# Side-chain replacements in an antibody against a DUF4258 protein

The surface this antibody Fv covers takes in the target's N-terminal strand and helix, a protruding loop, and neighbouring strands that mix hydrophobic and charged side chains. The target is a DUF4258 domain-containing protein from Propionibacteriaceae. Every structure and binding effect here comes from computation, not measurement.

Target sequence: MKLKLTQAARKHRIGAARIAHVVSTSQPTVGVRPSGEPEYYWIGGDDRGLELEIVGVLVQTDGEPTMLIIHAMPTALRRK

Starting antibody: VH: QVQLQESGPGLVAPSQSLSITCTVSGFLLANSVINWVRQPPGKGLEWLGMITINGIAKYNSALKSRLSISKDNSKSQVFLKMNSLHTDDTARYYCARSIDEILQYWGQGTTLTVSS VL: DIVLTQSPASLSASVGETVTITCRASGNIKLALAWYQQKQGKSPQLLVYYVDLLEDGVPSRFSGSGSGTQYSLKINSLQPEDFGSYYCQHGYNLPLTFGGGTKLEIK

The predicted pose of the binder on its target:
């Protein structure tokens, strides 16, 4: 599975490796968008032990699934 | 391998109804959002509506009173119906699969001419 | 409904030139902006989504930028195969709407 980061996901300058770690090591909560499409939520520690919140959607291109990361930030910033 | 193909009547008189079928293959319709888009000759693209994964249709408000979108997952088909046709409805009609409101795969389109 | 105003409506350019097409939204679309290429007689094809992400197989000479209500598509080192029409489209809310299109003619 490929990861791609939107401009919105890059807003807090969290690197792709940190996001990949959370995605690969945490179980997502699955929401439903108005279209009926699934939306994936992770809250978990990155490779430094810092807690991130991440939102993604699956996009399929040329038969290879891609998780498109549309939001990523430290949970500490959300609470403030 | 993802394919969408539209088929429709080609020529229709004003005040009659349009019915176009989108047949899909290479993916499960039951897990997909399908949109309808039209393009009048020499002009731009207009979104008509979509059908959600759960079979709920959503419409462009300008055309909502005349449109009906439905599907049959077992046949891999999506249907567009438009009533009370005008000559302004002359266009190429496309079905397109979207992911997160991004129209990633398009059919070839079918031309509708509304003329007396 | 969000209206996308695309400019220019048409342009001509030579091979090797750089061109920029703009798309202005009547309200904030929160980066939910895609670009499509349509060659004469063909269906639209996705080029760019979420402002600046290229669809697989799209050459790196295409790039997107923007935020809020102002967005652009840039084509560096224009090639003969880039001839056709270009449309922006927002996916922020319903209805989905498209820009009026830009017809690119290669000299």

Antibody residues carry HC (heavy chain) or LC (light chain), and the rest belong to the target. Numbering is sequential along each chain. Each design is built on and compared with the parent sequence, the best one so far.

## LC Y50T

LC Y50, in CDR-L2, rests against target T6, L68 and I70. With threonine here, the design underperforms in silico. Its placement on the target becomes uncertain, probably because a short side chain cannot span the patch that the ring covers.

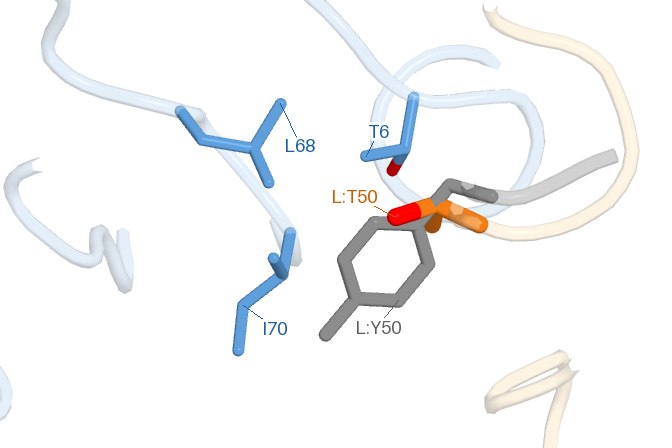
LC Y50T beside target T6, L68 and I70, with the old side chain gray, the new one orange and the target blue. The close-ups each come from a single predicted structure, whose polar contacts are dashed; the description keeps to bonds found in a majority of the models.

## HC I53K

In CDR-H2, HC I53 lies against target G36 and E37 and shares a backbone hydrogen bond with S35. Lysine is predicted to destabilize the complex. No reliable pose emerges; a compact hydrophobic group may suit this loop better than a flexible, charged one, even with E37 nearby.

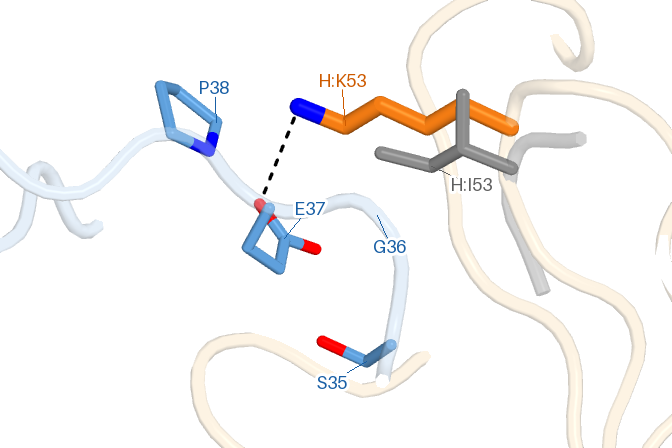
HC I53K with target S35, G36, E37 and P38.

## HC V33H

HC V33, in CDR-H1, touches target S35 and E37. The histidine design underperforms in silico. The model cannot dock it with confidence, perhaps because the ring crowds the loop.

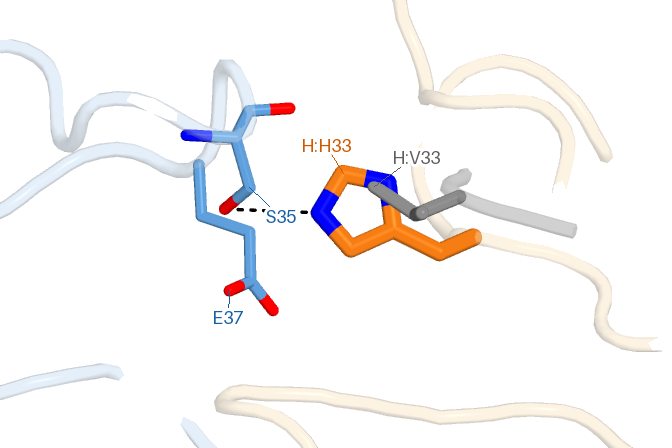
HC V33H with target S35 and E37.

## HC K58T

HC K58, in CDR-H2, has no lasting contact with the target. Threonine leaves predicted binding about the same and is not kept. It makes no steady contact either, so little seems to be gained or lost.

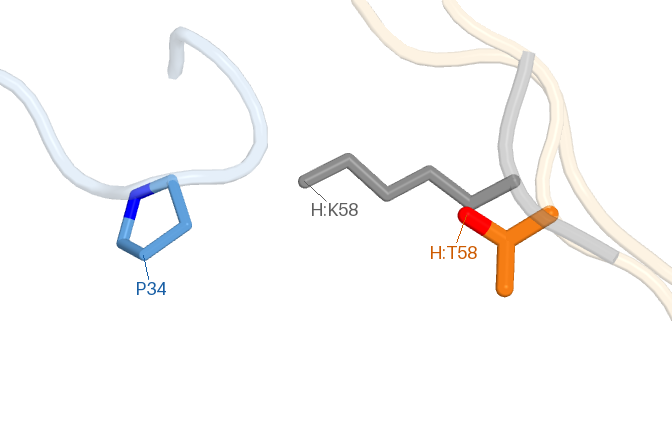
HC K58T near target P34.

## HC S98P

HC S98, in CDR-H3, only grazes target E37. Replacing it with proline is predicted to destabilize the complex. The resulting pose is unreliable. Serine may help shape CDR-H3, a role that proline, with its restricted backbone and missing amide hydrogen, would fill poorly.

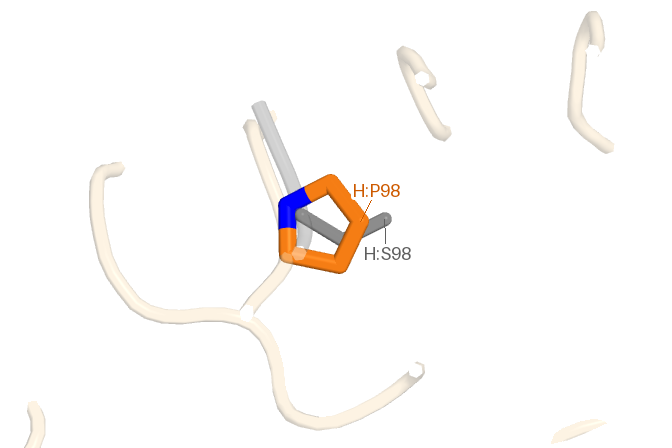
HC S98P, with no target residue close enough to be drawn.

## LC L31E

LC L31, in CDR-L1, leans on Q7 and A8 of the target helix. The glutamate design outperforms in silico and becomes the parent sequence.

LC E31 still lies against Q7 and now hydrogen-bonds to it, while the A8 contact goes. A polar partner for the glutamine amide plausibly explains the gain, which comes despite HC Y105 losing its hydrogen bond to the target Q60 backbone.

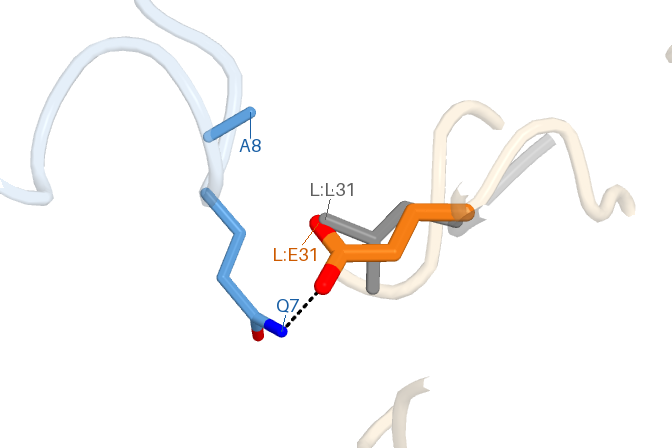
LC L31E with target Q7 and A8.

## LC D56S

LC D56, in CDR-L2, forms a salt bridge with target K4 and a hydrogen bond with T61, but sits near the like-charged D62. Serine performs on a par in silico, so aspartate stays. LC S56 hydrogen-bonds to D62, and that bond, with the relief from repulsion, may offset the lost interactions.

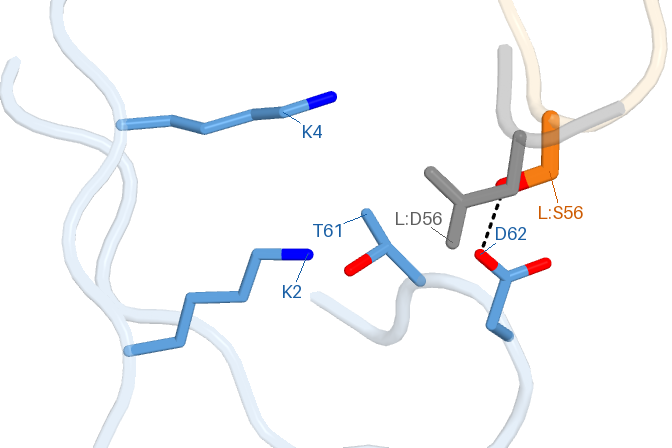
LC D56S with target K2, K4, T61 and D62.

## HC S98D

HC S98, at the fringe of target E37, now becomes aspartate. This design underperforms by a wide margin in silico, and its binding mode is unresolved. Together with proline, it suggests that the loop relies on a small, neutral serine; a negative charge near E37 could add to the penalty.

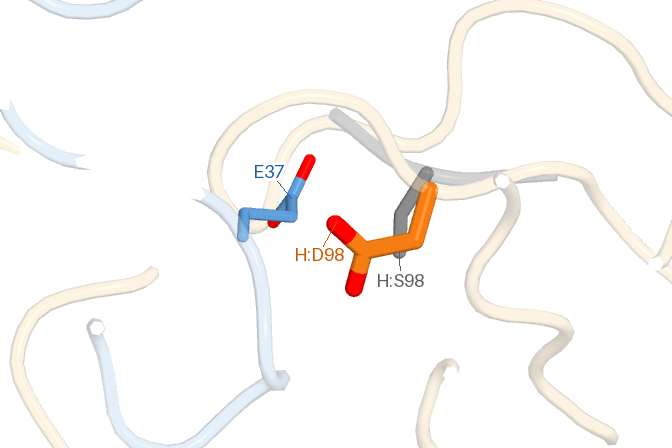
HC S98D laid onto the parent's pose, with target E37.

## LC L53Y

LC L53, in CDR-L2, nestles against target L5 and T6. Tyrosine is predicted to destabilize the complex severely. There is no trustworthy pose to inspect, but the ring may be too bulky beside this strand.

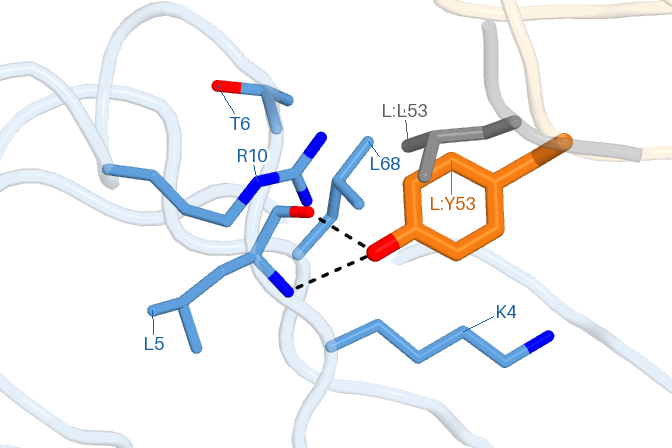
LC L53Y with target K4, L5, T6, R10 and L68.

## LC L53F

Phenylalanine replaces the same leucine next to target L5 and T6. The design underperforms in silico, though less than the tyrosine one.

LC F53 adds contacts with target K4 and L68, but LC Y49 loses its hold on both, and LC D56 loses its K4 salt bridge. Gains elsewhere, including HC E101 bonds to target R33 and S35, do not compensate. An aromatic ring apparently displaces useful neighbours, and tyrosine's hydroxyl may worsen the fit.

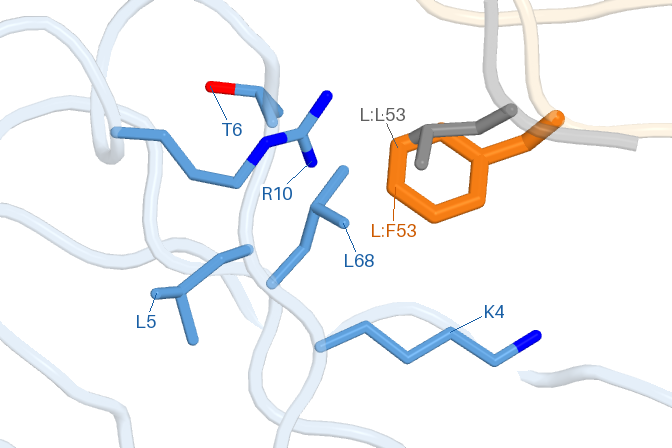
LC L53F with target K4, L5, T6, R10 and L68.

## HC K58Y and HC D100H

HC K58 just brushes target P34. HC D100, in CDR-H3, forms a salt bridge with target R33, touches V57 and makes a backbone hydrogen bond to E37. Together, tyrosine and histidine are predicted to stabilize the complex, and both enter the parent sequence.

HC Y58 remains marginal to P34. HC H100 hydrogen-bonds to R33, lies against R33, E37 and V57, and keeps the backbone bond, while HC E101 takes over the R33 salt bridge. Closer packing with the charge pairing preserved could explain the result, but neither replacement is tested alone, so neither can take the credit.

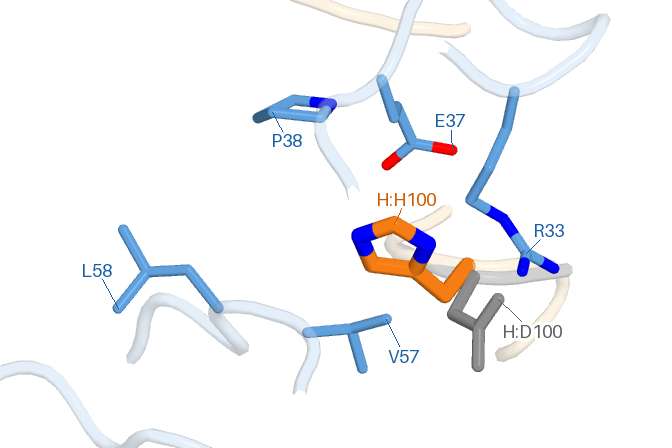
HC D100H with target R33, E37, P38, V57 and L58.

## HC I53H and LC V51K

HC I53 contacts the target loop from S35 to E37, and LC V51, in CDR-L2, scarcely reaches target Q7. With histidine and lysine respectively, the design underperforms heavily in silico. Its position on the target is unclear. The loss fits a preference for isoleucine at HC 53, although either replacement could be responsible.

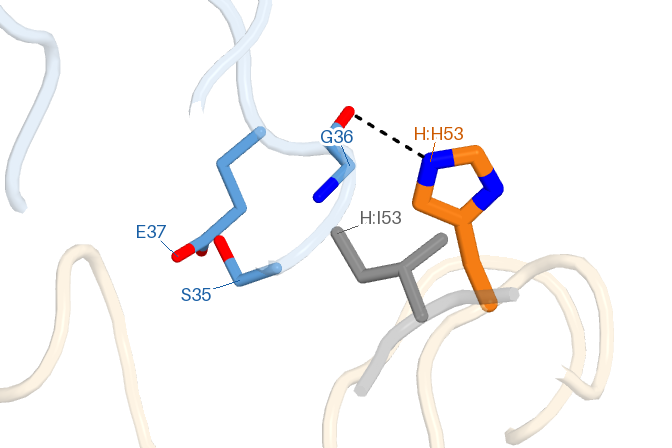
HC I53H with target S35, G36 and E37.

## HC E101D

HC E101, in CDR-H3, pairs with target R33 while lying near the like-charged E37. Shortening it to aspartate makes little difference in silico, and glutamate remains. HC D101 keeps the salt bridge and stands clear of E37, suggesting that either acid can serve R33.

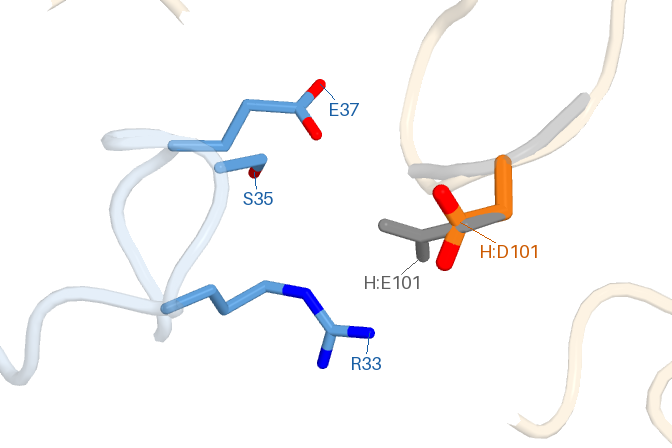
HC E101D with target R33, S35 and E37.

## HC T52D

HC T52, in CDR-H2, sits against target S35. Aspartate is predicted to destabilize the complex. It still touches S35, so contacts alone do not explain the loss; partly burying a charge without a partner is one possibility.

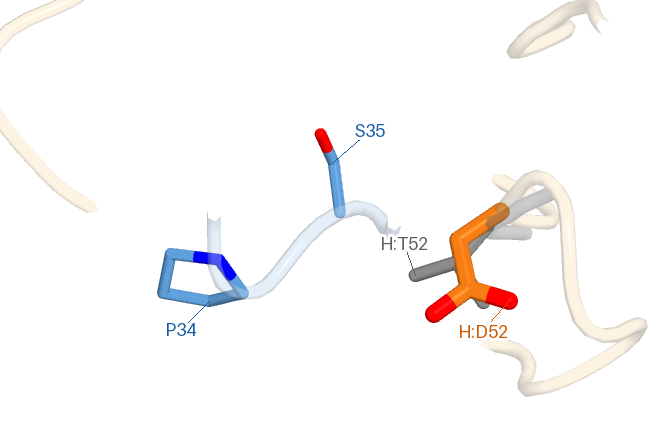
HC T52D with target P34 and S35.

## LC D56W

In the current parent sequence, LC D56 only skims target K2, K4 and T61. The tryptophan design roughly ties in silico and is not adopted. Its ring settles against target D62. With small and large side chains both tolerated, this position seems to contribute little overall.

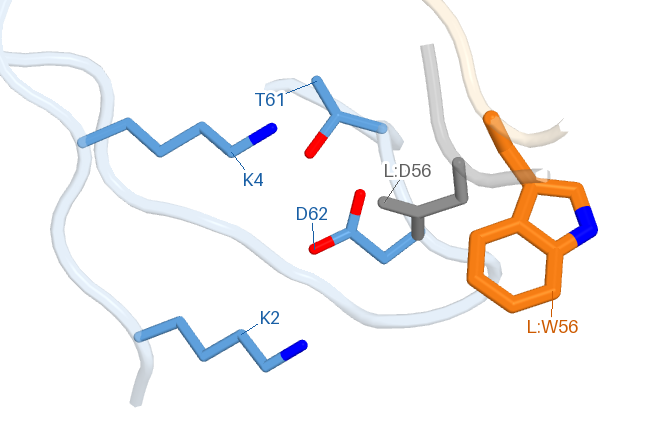
LC D56W with target K2, K4, T61 and D62.

## LC A32R

LC A32, in CDR-L1, makes no persistent target contact. With arginine, the design outperforms in silico and becomes the parent sequence. LC R32 lands near target R33, a like-charge pairing that would normally repel, so its contacts do not account for the improvement.

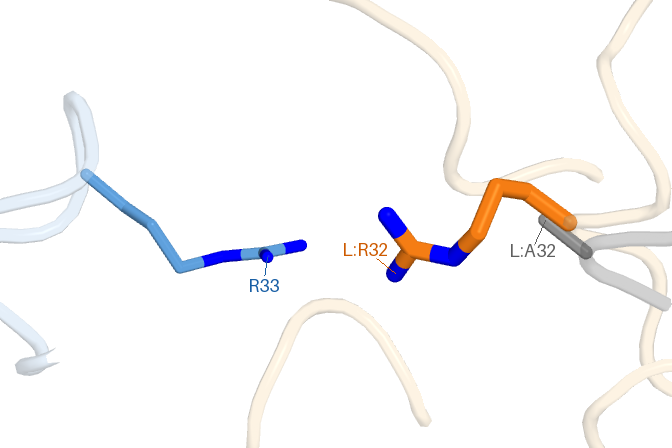
LC A32R near target R33.

## LC R32Y

LC R32, close to target R33, is replaced by tyrosine. The change is predicted to destabilize the complex, and arginine stays. LC Y32 has only glancing contact with target R33 and I70, and HC H100 loses a hydrogen bond to the target L58 backbone. Arginine may therefore help indirectly, by positioning CDR-H3.

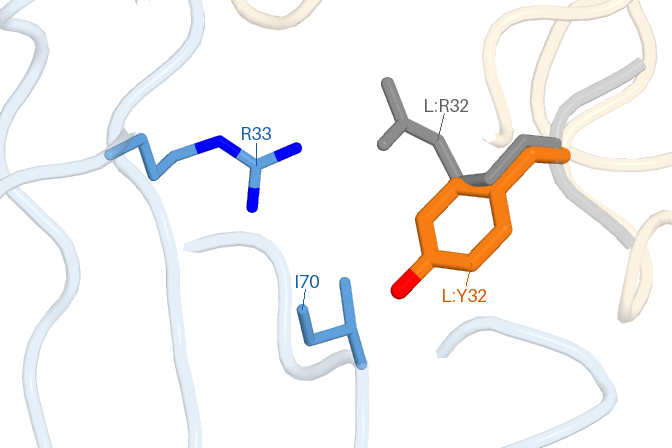
LC R32Y with target R33 and I70.

## The resulting antibody

The best design carries HC K58Y, HC D100H, LC L31E and LC A32R. It far outperforms the starting antibody in silico, and its interface is predicted with confidence.

Final sequence: VH: QVQLQESGPGLVAPSQSLSITCTVSGFLLANSVINWVRQPPGKGLEWLGMITINGIAYYNSALKSRLSISKDNSKSQVFLKMNSLHTDDTARYYCARSIHEILQYWGQGTTLTVSS VL: DIVLTQSPASLSASVGETVTITCRASGNIKERLAWYQQKQGKSPQLLVYYVDLLEDGVPSRFSGSGSGTQYSLKINSLQPEDFGSYYCQHGYNLPLTFGGGTKLEIK

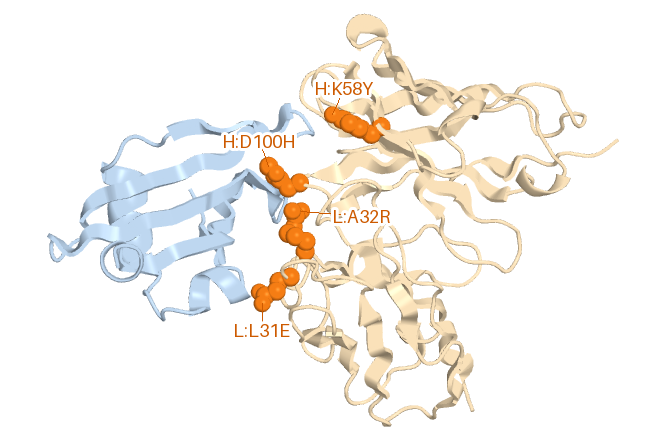
The final complex, with the target pale blue, the antibody pale orange and the replaced side chains as orange spheres.

## What this target wants from a binder

At the target loop from S35 to E37, the predictions favor compact, uncharged side chains: HC V33, T52 and I53. Around target R33, they favor an acid at HC 101 beside HC H100, whose benefit is seen only together with HC Y58. Nearby, HC I99 covers target V59 and Q60, and HC Q104 bonds to the Q60 backbone, though neither is varied.

On the light chain, the predictions favor an aromatic LC Y50 over target T6, L68 and I70, leucine at LC 53, and glutamate at LC 31 as a partner for target Q7. LC Y49 and D52, also unvaried, engage target K4 and R10. Arginine is preferred at LC 32 for reasons that remain uncertain, while LC 56 tolerates very different side chains.

The models argue against shrinking LC Y50, putting aromatic rings at LC 53 or HC 33, adding charge at HC 52 or 53, and replacing HC S98 with proline or aspartate.